# Fitting a minibinder to a fungal polysaccharide monooxygenase

A histidine at the very start of the chain, the residue such enzymes use to hold copper, marks this site on the AA10 family lytic polysaccharide monooxygenase C of Mycosarcoma maydis (chitin-binding type-4 domain). All structures and outcomes here are computed, with no experiment behind them.

Target sequence: HGYVTFPASRAYMCKQGQAKNCGEIQYEPQSVEAPKGLPFARKGDGQLCSAGLGQFSQLDRQGPSAWPTTKASGVHSFSWTFTAQHATTDFKYFITKANWDSSKTSGLSASDLESDPFLTVSMNGKAPPRTMNHDLSKAMPSRSGYHVVYAVWTVDNTANAFYQCLDL

Starting binder, 77 residues: MGKTPEEYLEELKRLAQEGKDDEMKEVFEEMRHLSPLDQIKVYSEVMDYIFDNLPDKPAYNAAYEVLMAGIEEARRQ

Here is the predicted structure of the unmutated complex.
Amino acid sequence: HGYVTFPASRAYMCKQGQAKNCGEIQYEPQSVEAPKGLPFARKGDGQLCSAGLGQFSQLDRQGPSAWPTTKASGVHSFSWTFTAQHATTDFKYFITKANWDSSKTSGLSASDLESDPFLTVSMNGKAPPRTMNHDLSKAMPSRSGYHVVYAVWTVDNTANAFYQCLDL
Amino acid sequence: MGKTPEEYLEELKRLAQEGKDDEMKEVFEEMRHLSPLDQIKVYSEVMDYIFDNLPDKPAYNAAYEVLMAGIEEARRQ
């Protein structure tokens, strides 16, 4: 279990009170856990930010003003907090296509994202520390306007992964 | 007569520090007179407390597991 604290994920914005109408995710931002395969699995598509979890459906709220954003020019690393430190395959980061419809109000879907992650951090079955940073300084694609990063923490010893949406 | 959410919070913090996760489960049963949402709020605050204050990994892990189970149980009420 864990979540991205910088740039603040939707789940973390809900925990901190920076976003409103968040439902139960505000009390457990660490719990966006679903079967492996997102962002490209059919189940959960169009609901990527909640990972298809109905109890956290508020995370799928979408639009250019739906969530506070973090200025992309100030993002040099991704920071995680782990409430449970699972044996880990990797972390993958996907970004919305340069030409994605940034005004859409339907939930984030695979067709909105680049097909390849811009960064993969391999852990080879090791558990992360309680907090961890991933350096983006040479990996982050250049983008203008509103974009979403989809962060995937893939657990090594279960069928599940953890999913986070970051609004830039 | 039941305790307040604040009284349960302080009791659970103490039990978590002492590694008394079985006694925490007894407190969870006592807390059932609170709304499910108030139960979850207390569990969430204890989770923040143990993350910030328990340097001992075994005591943290024991408390974490029962708190997560408590959140799941309260959601089902």
């Amino acid at each position: 279990h864990g979540y991205v604290t910088f740039p603040a994920s939707r789940a973390y914005m809900c925990k901190q009170g920076q976003a409103k109408n968040c439902g139960e995710i505000q009390y457990e931002p660490q719990s966006v856990e679903a079967p492996k395969g997102l962002p490209f699995a059919r189940k959960g598509d169009g609901q990527l930010c909640s990972a298809g979890l109905g109890q956290f459906s508020q995370l799928d709220r979408q639009g250019p003003s739906a969530w506070p954003t973090t200025k992309a020019s100030g993002v040099h690393s991704f920071s995680w907090t782990f409430t449970a430190q699972h044996a880990t395959t990797d972390f993958k980061y996907f970004i919305t296509k340069a030409n994605w419809d940034s005004s859409k109000t339907s939930g984030l879907s695979a067709s909105d994202l680049e097909s390849d992650p811009f960064l993969t951090v391999s852990m080879n079955g090791k558990a992360p520390p309680r907090t961890m940073n991933h350096d983006l300084s040479k990996a982050m694609p250049s983008r203008s306007g509103y974009h979403v990063v989809y962060a995937v923490w893939t657990v090594d010893n279960t069928a599940n992964a953890f999913y986070q949406c970051l609004d830039l | 007569m039941g305790k307040t959410p604040e009284e349960y919070l302080e009791e659970l913090k103490r039990l978590a520090q002492e590694g008394k996760d079985d006694e925490m489960k007894e407190v969870f049963e006592e807390m059932r007179h609170l709304s499910p949402l108030d139960q979850i709020k207390v569990y969430s605050e204890v989770m923040d407390y143990i993350f910030d204050n328990l340097p001992d990994k075994p005591a943290y892990n024991a408390a974490y597991e029962v708190l997560m189970a408590g959140i799941e149980e309260a959601r089902r009420q």

On the binder's third helix, L37, I40, K41 and S44 surround target Y27, D48 forms a salt bridge with target K15, and F51 rests against target T81 and R130. On its fourth, Y60 and Y64 hydrogen-bond to target T83, while R75 pairs with target E24 and E28. Each trial modifies the current lead, meaning the best design so far.

## Trial 1

Do F51T, K57E and Y64I push predicted affinity up or down?

Far down. Binder T51 loses the ring's contact with target T81, I64 cannot keep the hydrogen bond to target T83, and E57 only grazes target R130. The binder shifts, loosening its hold on target Y27. Removing the aromatic rings is a plausible cause, though neither replacement is tested alone.

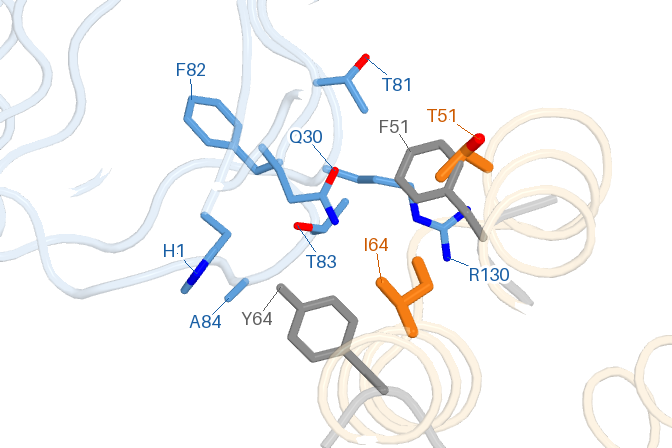
Y64I and F51T near target T81, T83 and R130, with old side chains gray, new ones orange and target residues blue. In every panel, a dashed line is a polar contact in that particular model; the text goes by what most predictions agree on, which may be fewer bonds.

## Trial 2

Where does the D21L and S44G variant land relative to the current lead?

Above it in the predictions, so both replacements carry forward. Binder position 21, on helix 2, has no lasting target contact either way. G44 gives up serine's hydrogen bond to the target Y27 backbone, but binder L37 and I40 now reach target E24, and the F51 backbone bonds to target R130. Removing the side chain may let helix 3 settle more favorably.

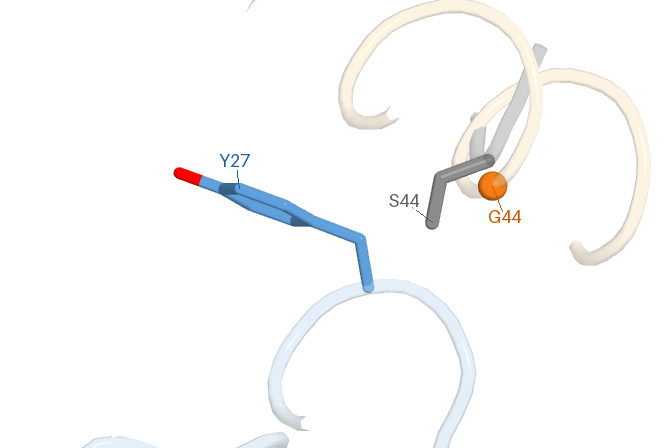
S44G beside target Y27.

## Trial 3

Y64H: good idea or bad idea for binding?

Good, with a slight predicted gain, and it joins the current lead. Like tyrosine, histidine touches target H1, T83 and A84 and hydrogen-bonds to T83. Its smaller ring may let neighbors approach, since binder M47 now meets target T83 and binder M68 meets target H1.

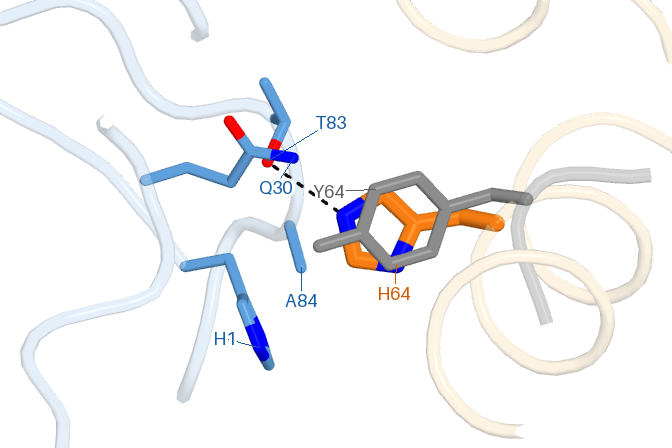
Y64H among target H1, T83 and A84.

## Trial 4

Would you expect L37R, H64T and M68F to raise or lower affinity?

Predicted affinity falls sharply. The original residues touch target Y27, H1, T83 and A84, so both contacting helices are altered at once. The variant cannot be placed reliably, leaving no new contacts to interpret.

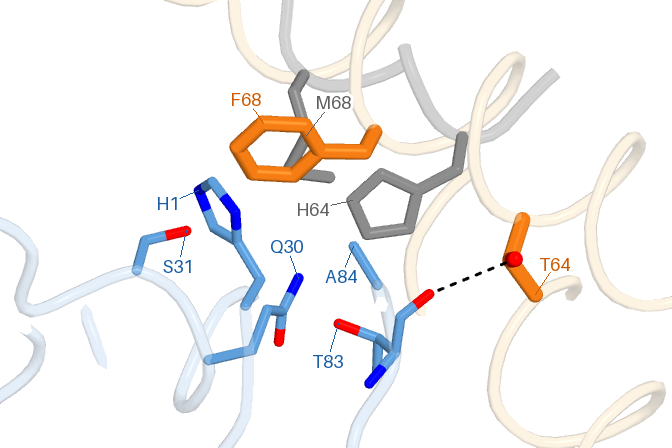
H64T and M68F with target H1, Q30 and T83.

## Trial 5

How does G44S compare with the current lead?

It is predicted to fall below it. Serine regains its hydrogen bond to the target Y27 backbone, but binder I40, M47 and H64 lose contact with target E24, T83 and A84, respectively. This isolated reversal supports glycine here: a local bond apparently costs packing elsewhere.

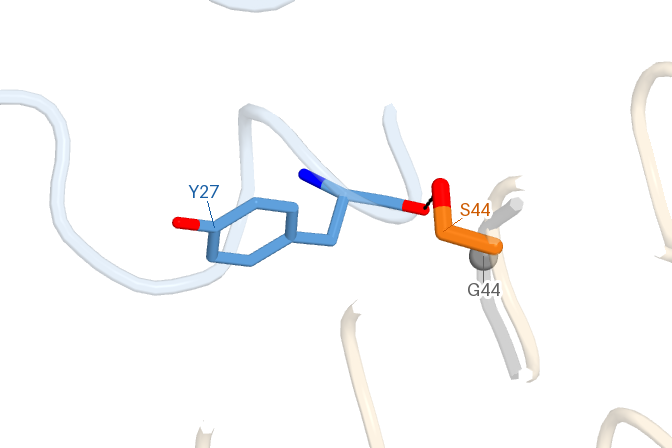
G44S next to target Y27.

## Trial 6

Is E23D good or bad for binding?

Neither, as predicted binding holds steady. This helix 2 position keeps its negative charge and stays out of the interface. The current lead is unchanged.

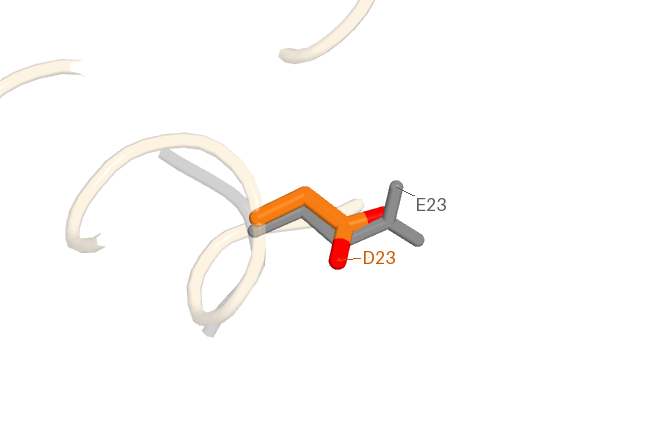
E23D, with no target residue near enough to draw.

## Trial 7

Which way do L37H, F51M and R75Q move predicted affinity?

Down. Binder H37 leaves target Y27, and neutral Q75 loses the salt bridges to target E24 and E28. The binder docks differently, with M51 against target G37. Losing hydrophobic packing and charge pairing together may undo the original placement.

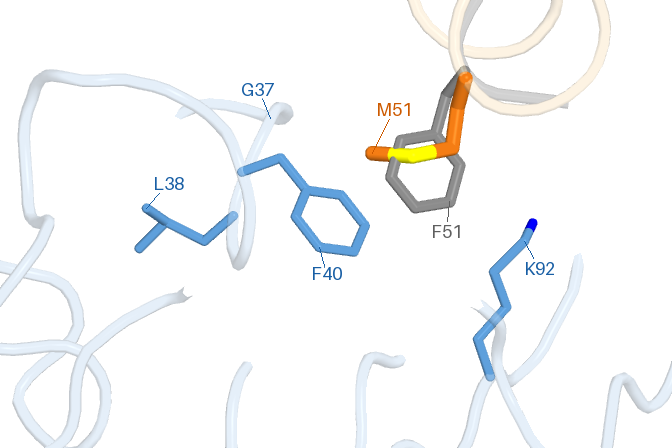
F51M near target G37, L38 and F40, with the old binder laid onto the new pose.

## Trial 8

Where do H64Y, M68S and I71N leave the design?

Far below the current lead in the predictions, with no dependable docking. Binder M68 and I71 ordinarily lean on target H1 and E28. Small polar replacements may strip too much packing surface from helix 4.

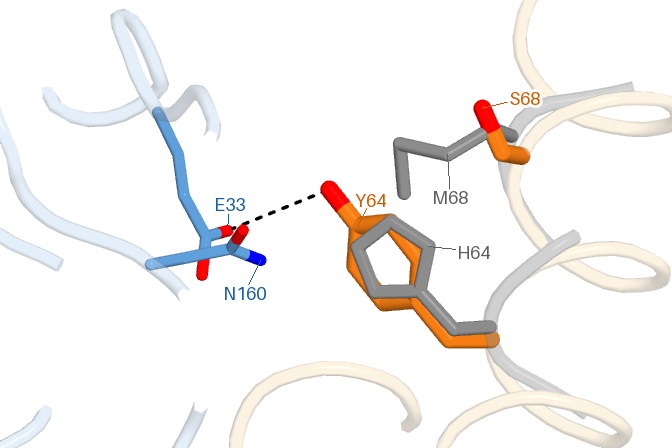
H64Y and M68S near target E33 and N160, with the old binder laid onto the new pose.

## Trial 9

H64S with M68N: good idea or bad?

Bad, since predicted binding drops steeply. Both replacements shorten side chains facing target H1, and serine removes the ring beside target T83 and A84. That patch may be left underfilled, but the modelled placement is too uncertain to confirm it.

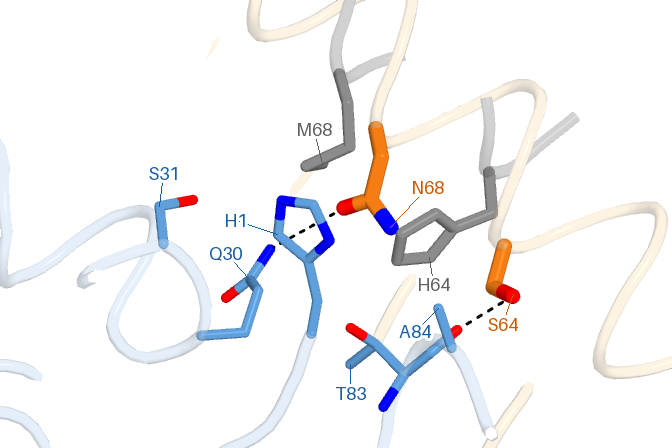
H64S and M68N with target H1, T83 and A84.

## Trial 10

Do I40L and K41W send predicted affinity higher or lower?

Much lower. Both new side chains still touch target Y27, but binder L37 loses that ring, H64 leaves target A84, and I71 leaves target E28. Bulky tryptophan or leucine's different branching may disturb the fit, although the contacts hardly explain so large a drop.

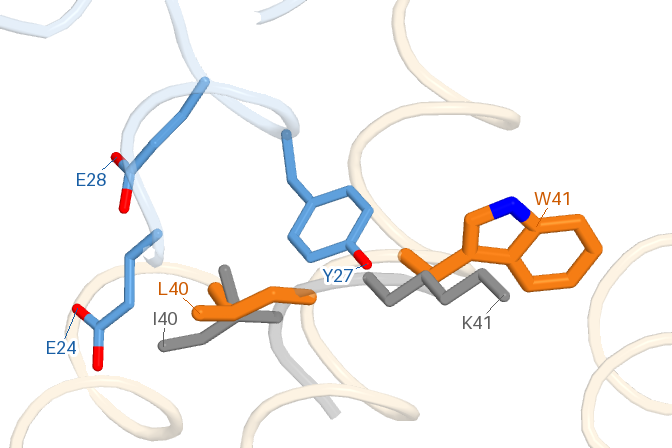
I40L and K41W by target E24, Y27 and E28.

## Trial 11

Where does a variant with L37M, P55T and M68R stand?

On par in the predictions, so the current lead stays. Binder M37 extends beyond target Y27 to G23 and E24, while loop residue T55 only brushes target R130 and R68 scarcely reaches target H1. Gains and losses may cancel.

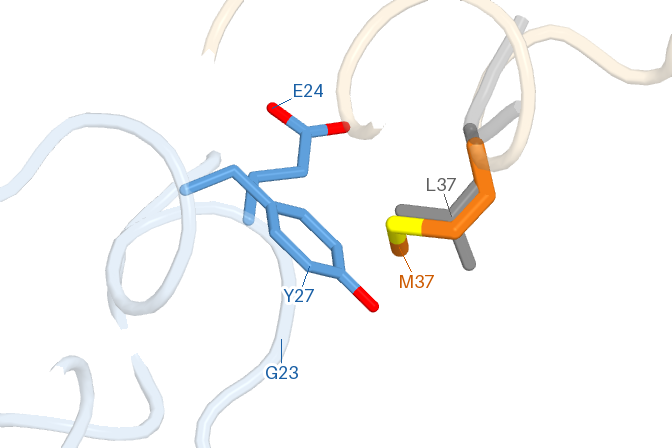
L37M alongside target G23, E24 and Y27.

## Trial 12

Do E11I, M47I and H64Y help or hurt?

Neither, really: predicted binding is about the same, and none is kept. Binder position 11, on helix 1, lies outside the interface, and I47 only skims target Q30 and T83. Y64 preserves the hydrogen bond to target T83, suggesting that either polar ring can serve.

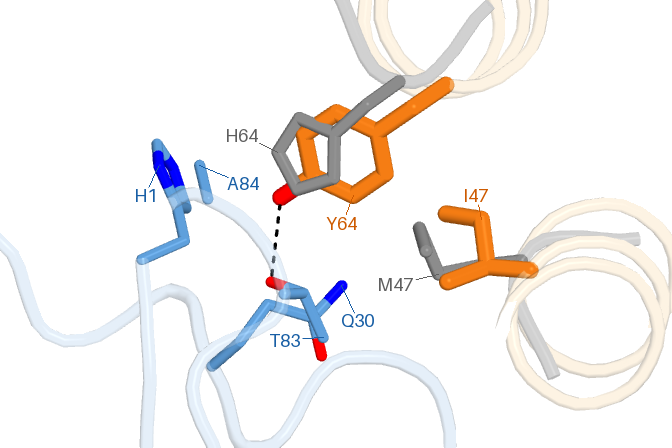
H64Y and M47I near target H1, Q30 and T83.

## Trial 13

Does M47S push predicted affinity up or down?

Neither direction, it seems, and methionine stays. Serine trades packing against target T83 for a hydrogen bond to target Q30, apparently an even exchange at this helix 3 position.

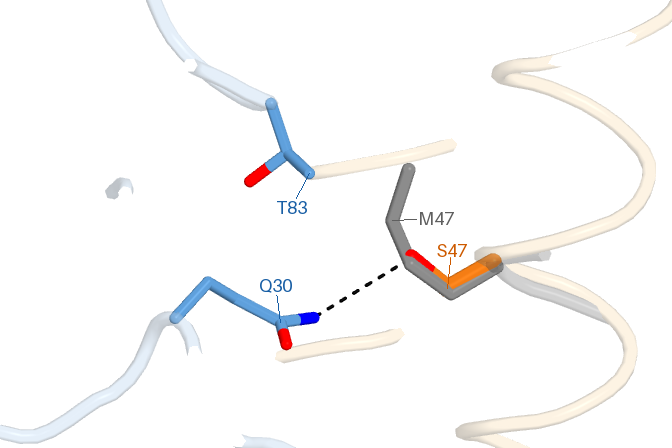
M47S with target Q30 and T83.

## Trial 14

Where do L37M, I40F and I71F land relative to the current lead?

Above it in the predictions, and all carry forward. Binder M37 spans target G23, E24 and Y27, F40 keeps contact with target E24 and Y27, and F71 reaches target Y27 as well as E28. Larger hydrophobic side chains probably enclose the tyrosine better from both helices, though the credit belongs to the group.

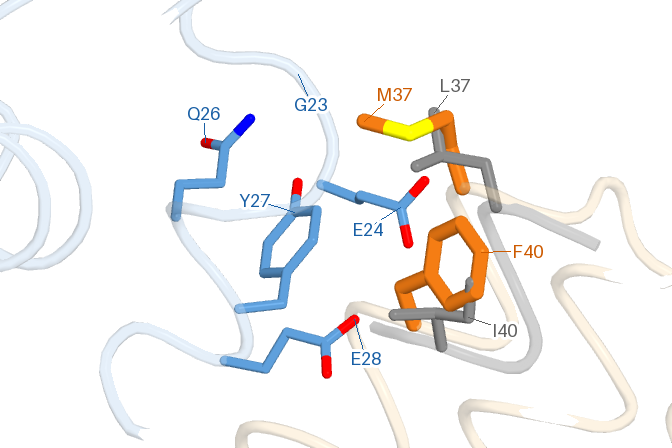
L37M and I40F near target G23, E24 and Y27.

## Trial 15

Are H64Y, M68Q and F71I a good or bad idea?

Bad, with a large fall in predicted binding. Binder Y64 hydrogen-bonds to target H1 instead of T83, Q68 makes only glancing contacts, and I71 loses target Y27. Since Y64 is tolerated in trial 12, the other replacements or their combination seem likelier causes.

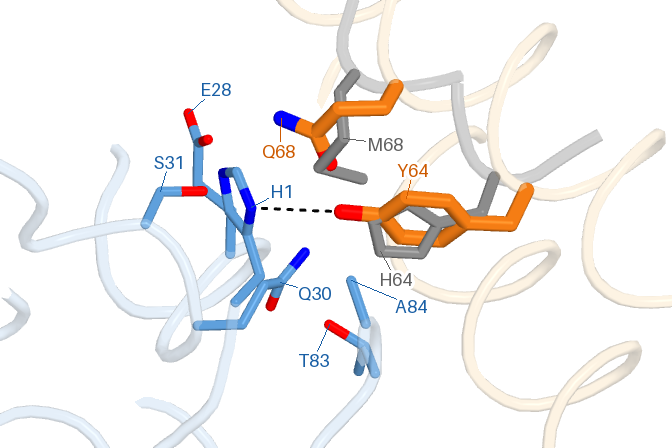
H64Y and M68Q amid target H1, E28, Q30 and T83.

## Trial 16

Does predicted affinity rise or fall with M37L, F40I and V46A?

It falls a long way. Binder L37 loses target G23 and E24, I40 keeps the same partners with a smaller side chain, and M47, F51 and Y60 stop packing against target T83. This fits a need for bulk around target Y27, although V46A, outside the interface, could affect helix 3 indirectly.

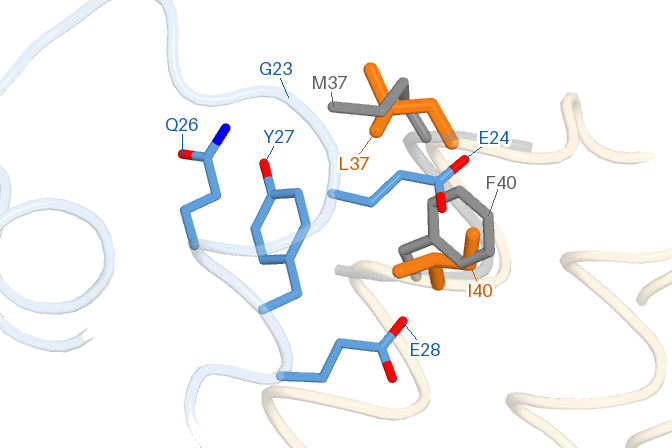
M37L and F40I beside target G23, E24 and Y27.

## What this target wants

The best design comes from trial 14. It carries D21L, L37M, I40F, S44G, Y64H and I71F, and is predicted to bind far better than the start, with a confidently modelled interface.

Final sequence: MGKTPEEYLEELKRLAQEGKLDEMKEVFEEMRHLSPMDQFKVYGEVMDYIFDNLPDKPAYNAAHEVLMAGFEEARRQ

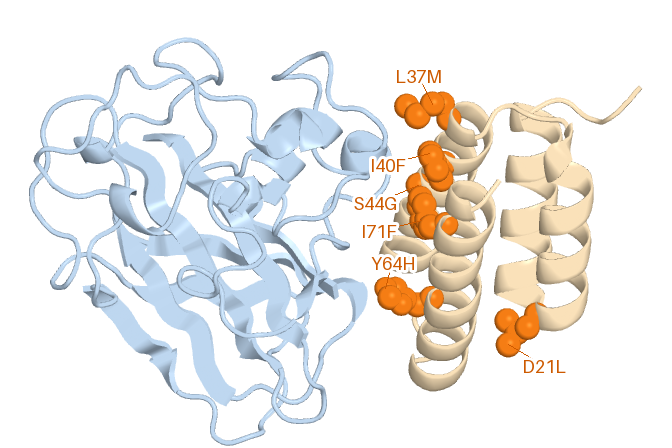
The final complex, with the target pale blue, the binder pale orange and side chains that differ from the start as orange spheres.

The predictions favor a broad hydrophobic cradle for target Y27, built from binder M37, F40 and F71, with K41 alongside and glycine preferred to serine at 44. Around target T81, T83, R130 and H1, they favor binder rings: F51, Y60 and a hydrogen-bonding ring at 64, where histidine has a slight edge. Binder D48 and R75 supply complementary charges for target K15 and for target E24 and E28, though neither is tested alone.

Binder position 47 is forgiving, and 68 appears to tolerate long arginine in place of methionine. The predictions disfavor combinations that remove the ring at 51 or 64, put neutral polar residues at 68, shrink the cradle, or pair L40 with W41. Across this site, the fit of both helices seems to matter more than an added hydrogen bond.